# An antibody Fv against a HEAT repeat domain-containing protein

The target is a HEAT repeat domain-containing protein from Enterobacteriaceae, or possibly a single domain of it. The site spans several helices and two short glycine loops, where exposed backbone lies among charged and polar side chains.

Target sequence: MTQDIIDLLIRNVESGGASTRMAALKALGEGAPATNEVIACLKKAAEEGGSDTRCAALSALGRIFRK

Starting Fv: VH: EVQLVESGGGLVQPGRSLRLSCAASGFTFSSYAMHWVRQAPGKGLEWVSGIYAITGSTGYADSVKGRFIISRDNAKNSLHLQMNSLRVEDTALYYCAKFSWIKVEIGGGYHEQLDVVWGQGTTVTVSS VL: QSVLTQPPSVSGAPGQRVTISCTGSSSNGGLDDEVHWYQQLPGTAPKLLIYDDDERPSGVPDRFSGSKSGTSASLAITGLQAEDEADYYCQSFDFSLSEPVFGGGTRLTVL

In silico complex, binder last:
Amino acid sequence: MTQDIIDLLIRNVESGGASTRMAALKALGEGAPATNEVIACLKKAAEEGGSDTRCAALSALGRIFRK
Amino acid sequence: EVQLVESGGGLVQPGRSLRLSCAASGFTFSSYAMHWVRQAPGKGLEWVSGIYAITGSTGYADSVKGRFIISRDNAKNSLHLQMNSLRVEDTALYYCAKFSWIKVEIGGGYHEQLDVVWGQGTTVTVSS
Amino acid sequence: QSVLTQPPSVSGAPGQRVTISCTGSSSNGGLDDEVHWYQQLPGTAPKLLIYDDDERPSGVPDRFSGSKSGTSASLAITGLQAEDEADYYCQSFDFSLSEPVFGGGTRLTVL
């Protein structure tokens, strides 16, 4: 996953509507590296999000550390 | 209480520059994307520019690309818009805005509500 | 050019129902993301009425409702009151550009 796509996904988590935010969180989990920016984005969503956003963010956090 | 207070508007001639500022308080400023939205007299709302928190990336409407520069100072809790090469069509009330998702408790569960905070706006008039 | 199209004006008598449409252009994917609605009273900043197509924030009366179908979104106002006379804007997000997009606005007149 290229850095420009990672940046796009992070911006969509910050500002997109509910469907866009969920898709971006899932996409980060599927293909993003465990960099400081990705971890910060996912931790913020897990701490501050509603139940669905929190669950998606926690799942993505686990996924970015898989081999 | 989240508050946004814009300043720096005024009357200027075409081709000149202005710098707008927005003082933010009541939230962790560095954690949220911030935006400028303008409204020409008698016209609708137009998104002008945004700056994102985590990536620090910026975006601009086509009408202002290359002329306007958004920036933020997280130490001072301030958002800025440098407006260069001003044109008559840039005449508008400029709002600082925070578009954010807040967690709300409903019925023992949590979901997200969109929370949009606007400042009072600062007026920019470009006229010869 | 990303544009959300709204009728320039709508009107209704007190107690009636009106709807305001919001249609996406091909450049912003025909409203692929959720739509939000704002009310702007004269001389004031916009106020959020509806978010995520059909959700009401706390404090907004239930006579305001939203819906979305295909490439079009709609704000419905029932039981029209004089204080509903205002400008109304739809707003969506272009996820491929990560940019907010506003509609042109609709002036509601209460007769």

Binder residues are marked VH or VL and numbered sequentially along each chain, not by an antibody scheme. All structures and changes in binding described here come from computation, not experiment. Each variant is made from the best design so far, the incumbent, and compared with it.

## CDR-H2 and CDR-L1 along the first helices

The first variant carries VH S57->T in CDR-H2, where serine hydrogen-bonds to target R11. The modelled interface improves, and the variant becomes the incumbent. Threonine keeps that bond, while elsewhere a backbone hydrogen bond from VH Y110 to target S51 disappears. The branched side chain may hold its hydroxyl more steadily, but the contacts do not explain the gain.

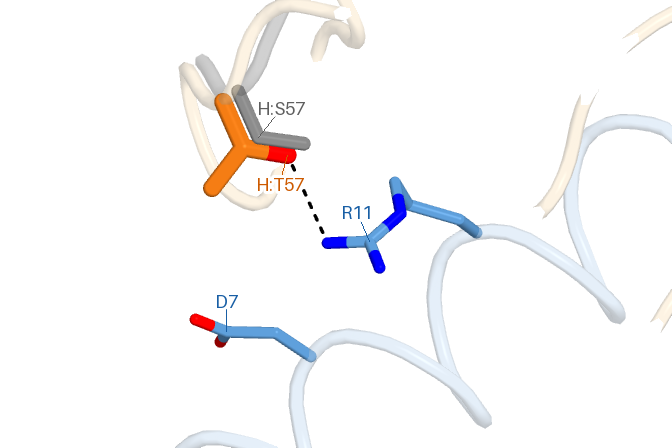
VH S57->T beside target D7 and R11, with the old side chain in gray, the new one in orange and target residues in blue. In every panel, a dashed line is a polar contact in that particular model; only those that persist from model to model count as bonds in the text.

VL E34->S alters a CDR-L1 glutamate that lies against target G17, A18 and S19, hydrogen-bonding to the backbone of A18 and S19 and to the S19 side chain. The modelled interface is essentially unchanged, so the incumbent stays. Serine only grazes target G17 and A18, but VL D52 now bonds to the A18 backbone, which may offset the loss.

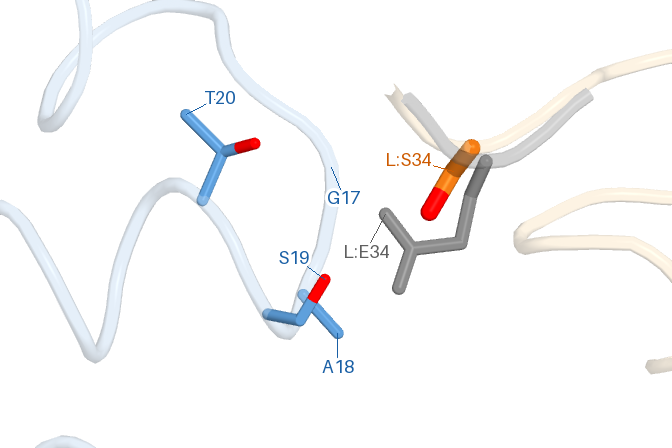
VL E34->S with target G17, A18, S19 and T20.

## CDR-H3 at target R21

In CDR-H3, VH E112->D shortens an acidic side chain. The glutamate forms a salt bridge with target R21, hydrogen-bonds to T53 and the G50 backbone, and rests against G49, G50 and T53. With aspartate the modelled interface improves, and the mutation is carried forward. The salt bridge and hydrogen bonds survive without the packing, and VH Y110 regains its lost bond to target S51. A shorter chain probably reaches the same partners while giving up less conformational freedom.

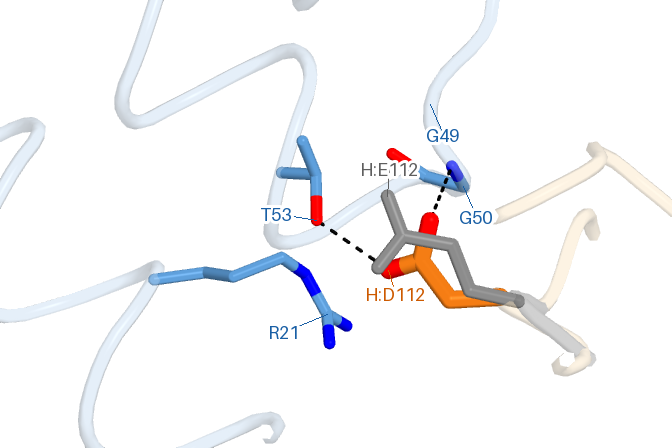
VH E112->D among target R21, G49, G50 and T53.

## Around the first helix and its neighbours

The next variant combines VH S31->E, VL E34->N and VL F93->S. VH S31 in CDR-H1 only brushes target E14 and K44, VL E34 holds target G17 to S19, and VL F93 in CDR-L3 covers target N12, S15 and G16. The modelled interface deteriorates sharply, and none of the mutations is kept.

VL S93 makes no lasting contact, whereas VL N34 preserves the glutamate's hydrogen bonds. VH E31 gains a backbone hydrogen bond to target K44 but brings its negative charge near E48. Lost aromatic packing and charge repulsion are both plausible causes, and this variant cannot separate them.

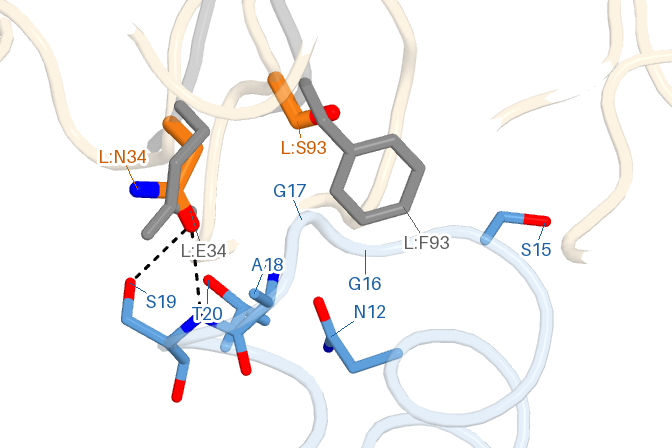
VL E34->N and VL F93->S with target N12 and S15 through T20.

VH Y52->F removes the hydroxyl from a CDR-H2 tyrosine that leans on target R11. This leaves the modelled interface about level, and tyrosine stays. Phenylalanine still meets target R11 and also touches E14, suggesting that the ring supplies the contact and the hydroxyl adds little.

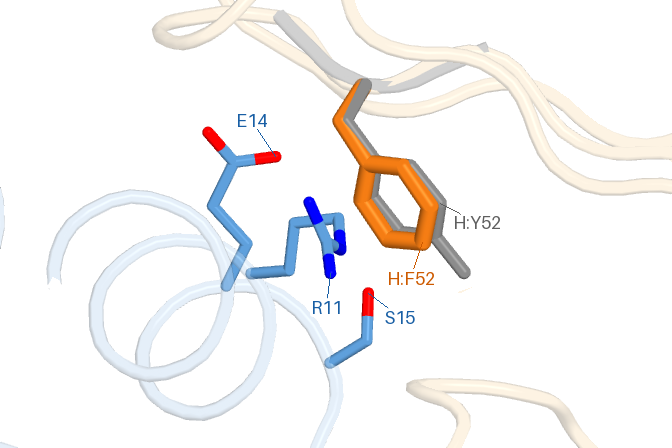
VH Y52->F near target R11, E14 and S15.

In CDR-L3, VL S98->Y replaces a serine that sits against target R11 and hydrogen-bonds to R11 and N12. A large deterioration of the modelled interface follows, so serine is retained. Tyrosine touches target L8 instead, and the neighbouring VL F93 and F95 both lose their contacts with N12. The ring seems too bulky for the serine's place and may unsettle the whole loop.

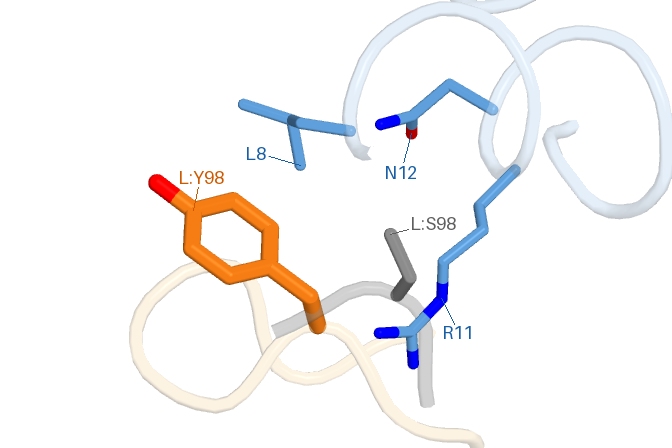
VL S98->Y beside target L8, R11 and N12.

## CDR-H3 over the first glycine loop

VH W101->S changes a tryptophan that hydrogen-bonds to the backbone of target G16 and lies across G17 and R21. The modelled interface deteriorates greatly, and the incumbent stands. Serine is left with only a glancing contact to target R21. Because glycine leaves the backbone open to a flat ring, the loss of both the indole's surface and its NH donor is the likely cause.

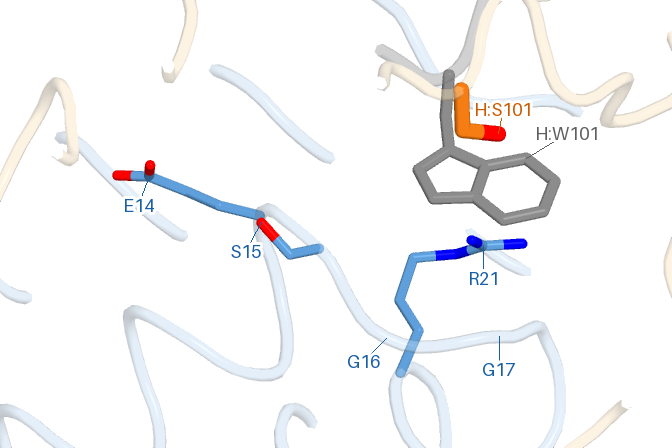
VH W101->S with target E14, S15, G16, G17 and R21.

VH W101->D puts an acid in place of the same tryptophan, over target G16, G17 and R21. Again the modelled interface deteriorates steeply, and tryptophan stays. Aspartate does form a salt bridge with target R21, but the packing and the bond to G16 are gone. An extra charge pair, with an arginine already engaged by VH D112, apparently cannot replace them.

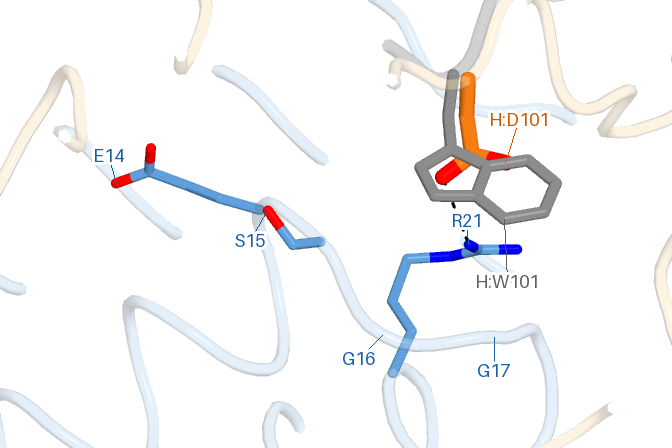
VH W101->D with target E14 through G17 and R21.

## CDR-L3 together with the heavy-chain loops

Another variant joins VH D112->H, VL F93->Q and VL S98->F. In the incumbent, the aspartate links target R21, G50 and T53, the phenylalanine covers target N12, S15 and G16, and the serine bonds to target R11 and N12. The modelled interface deteriorates severely, and the variant is dropped. The Fv cannot be placed reliably on the target, so no new contacts can be described. Disturbing several attachment points at once may be responsible, but no single mutation can be blamed.

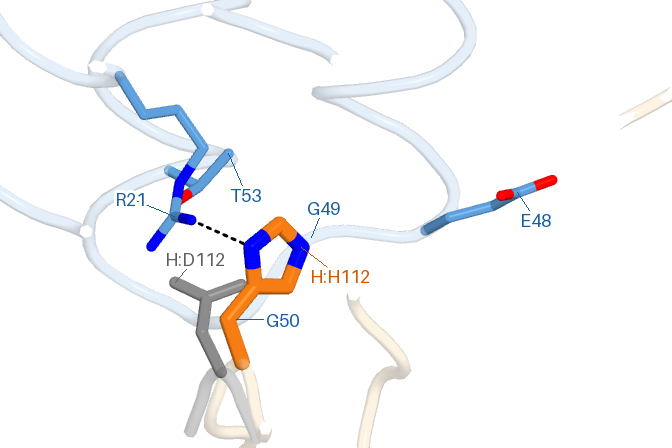
VH D112->H with target R21, E48, G49, G50 and T53.

VH I54->W, VL D33->N and VL F95->R also come together. VH I54 in CDR-H2 nestles among target I10, E37 and C41. VL D33 touches target G17 and hydrogen-bonds to its backbone and to T20, while the backbone of VL F95 bonds to target N12. The result is a large deterioration in the modelled interface, and all three mutations are discarded.

VH W54 leaves target I10 and spreads over E14, E37, A40, C41 and K44. VL N33 scarcely reaches target T20, VL R95 finds no stable partner, and VH T57, K103 and Y110 lose hydrogen bonds. Such scattered losses suggest that the Fv shifts, perhaps through added bulk or altered charge, though the cause is not isolated.

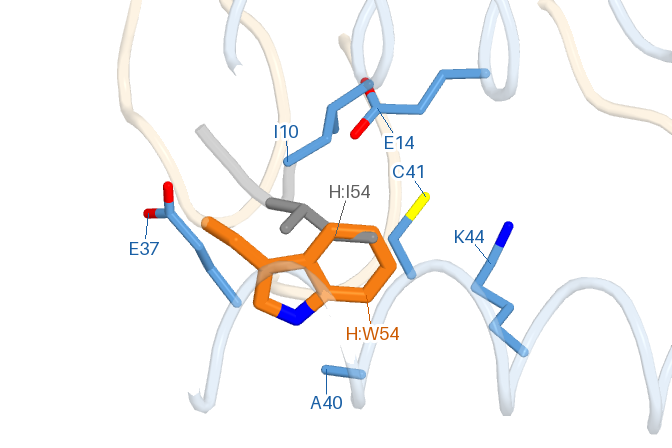
VH I54->W among target I10, E14, E37, A40, C41 and K44.

## The aromatic residues of CDR-H3

VH Y110->F concerns a tyrosine that rests on target G50 and hydrogen-bonds through its own backbone to S51. The modelled interface hardly changes, and the incumbent remains. Phenylalanine reproduces all these contacts, presumably because none needs the tyrosine's hydroxyl.

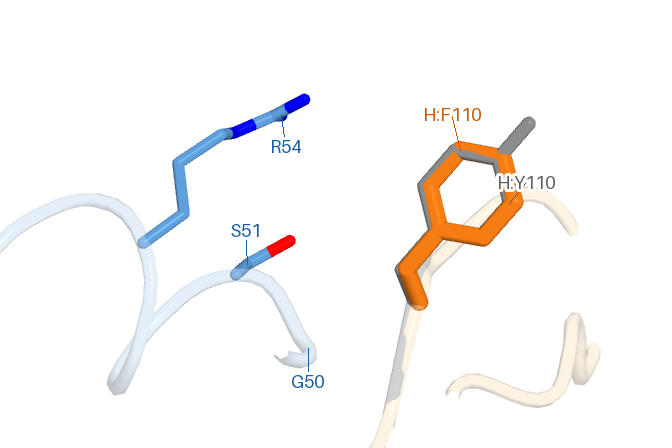
VH Y110->F beside target G50, S51 and R54.

VH W101->Y substitutes a different ring for the indole that bonds to target G16 and covers G17 and R21. The modelled interface deteriorates, though less than with serine or aspartate, and tryptophan is kept. Tyrosine preserves the packing on target G17 and R21 but misses the bond to the G16 backbone. Together, these substitutions suggest that an aromatic face provides part of what this position needs, and that the indole's shape and hydrogen bond provide more.

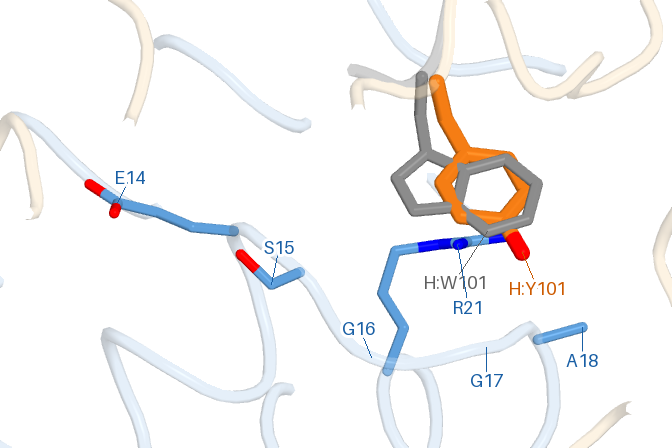
VH W101->Y with target E14 through A18 and R21.

The next variant combines VH A33->P, VH Y110->W and VL D52->E. VH A33 in CDR-H1 only skims target E14 and S15, VH Y110 meets target G50 and S51, and VL D52 in CDR-L2 is just within reach of target G17 and A18. The modelled interface improves, and all three mutations pass into the new incumbent.

VH P33 presses against target E14, and the longer VL E52 hydrogen-bonds to the A18 backbone. VH W110 keeps the contact with target G50 and the backbone-to-backbone bond with S51, but not the bond to that serine's side chain. Elsewhere, the VH S31 backbone bonds to target K44, and VH K103 touches E48. Firming up marginal contacts probably helps, although the credit belongs to the combination.

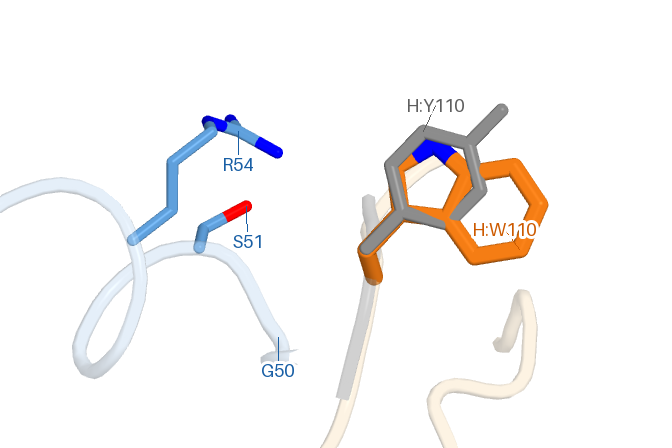
VH Y110->W beside target G50, S51 and R54.

## Contacts around target T20 and R21

VL F95->E replaces a CDR-L3 phenylalanine that lies against target T20 and bonds through its backbone to N12. The modelled interface deteriorates sharply, so phenylalanine stays. Glutamate makes only faint contact with target L8, N12 and T20. VL F93 also leaves N12, and VH S31 and T57 lose their bonds to target K44 and R11. The ring may help seat the loop in a way that a charged side chain cannot, which would also fit the lost contact with arginine here.

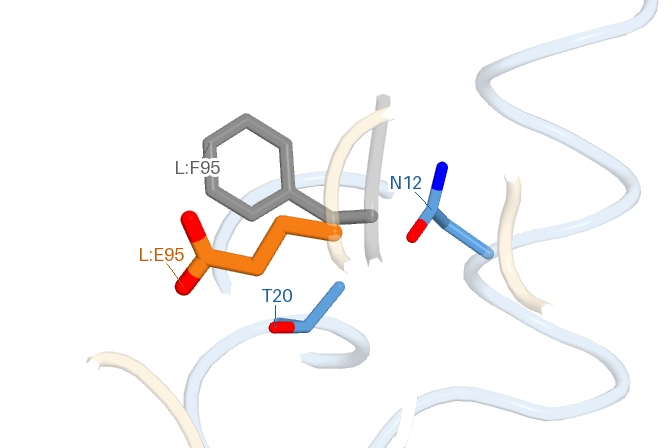
VL F95->E near target N12 and T20.

VH D112->Q removes the charge from the residue that pairs with target R21 and hydrogen-bonds to T53 and the G50 backbone. With glutamine the modelled interface deteriorates, and aspartate is retained. Glutamine hydrogen-bonds to target R21 and T53 and touches G49, but lacks the salt bridge and the bond to G50. VH Y32, K103 and W110 also lose contacts with target E48, G49 and G50, respectively. Since the similarly sized glutamate makes both the salt bridge and the G50 bond, charge probably matters here as well as length.

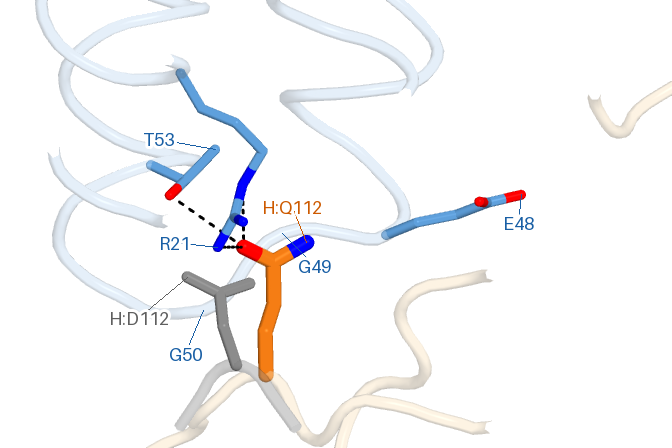
VH D112->Q among target R21, E48, G49, G50 and T53.

## The interface as a whole

The best design carries VH A33->P, S57->T, Y110->W and E112->D, together with VL D52->E. Its modelled interface improves greatly on that of the starting Fv and is predicted with confidence.

Final Fv: VH: EVQLVESGGGLVQPGRSLRLSCAASGFTFSSYPMHWVRQAPGKGLEWVSGIYAITGTTGYADSVKGRFIISRDNAKNSLHLQMNSLRVEDTALYYCAKFSWIKVEIGGGWHDQLDVVWGQGTTVTVSS VL: QSVLTQPPSVSGAPGQRVTISCTGSSSNGGLDDEVHWYQQLPGTAPKLLIYEDDERPSGVPDRFSGSKSGTSASLAITGLQAEDEADYYCQSFDFSLSEPVFGGGTRLTVL

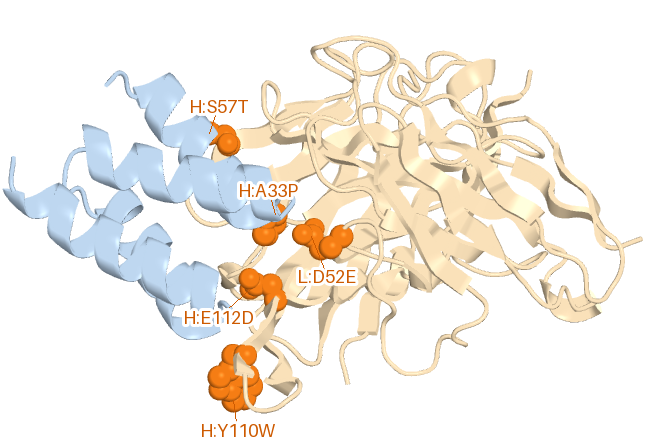
The final complex, with the target in pale blue, the binder in pale orange and the side chains that differ from the start as orange spheres.

The predictions favor a binder that surrounds target R21 and engages the backbone of both glycine loops. That calls for tryptophan at VH 101, offering a broad ring and a donor for target G16, and a short acid at VH 112 to join target R21, G50 and T53. In CDR-L3 they favor a small hydroxyl side chain at VL 98 and phenylalanine at VL 95, around target R11, N12 and T20. Threonine is preferred to serine at VH 57. VL F93, VL D33 and VH I54 look worth keeping, and VH P33, VH W110 and VL E52 help as a set, but the evidence for these comes from combined mutations.

There is some latitude at VL 34, and the tyrosine hydroxyls at VH 52 and 110 appear dispensable. The predictions argue against shrinking VH 101, neutralizing VH 112, crowding VL 98 with a ring or placing a charge at VL 95.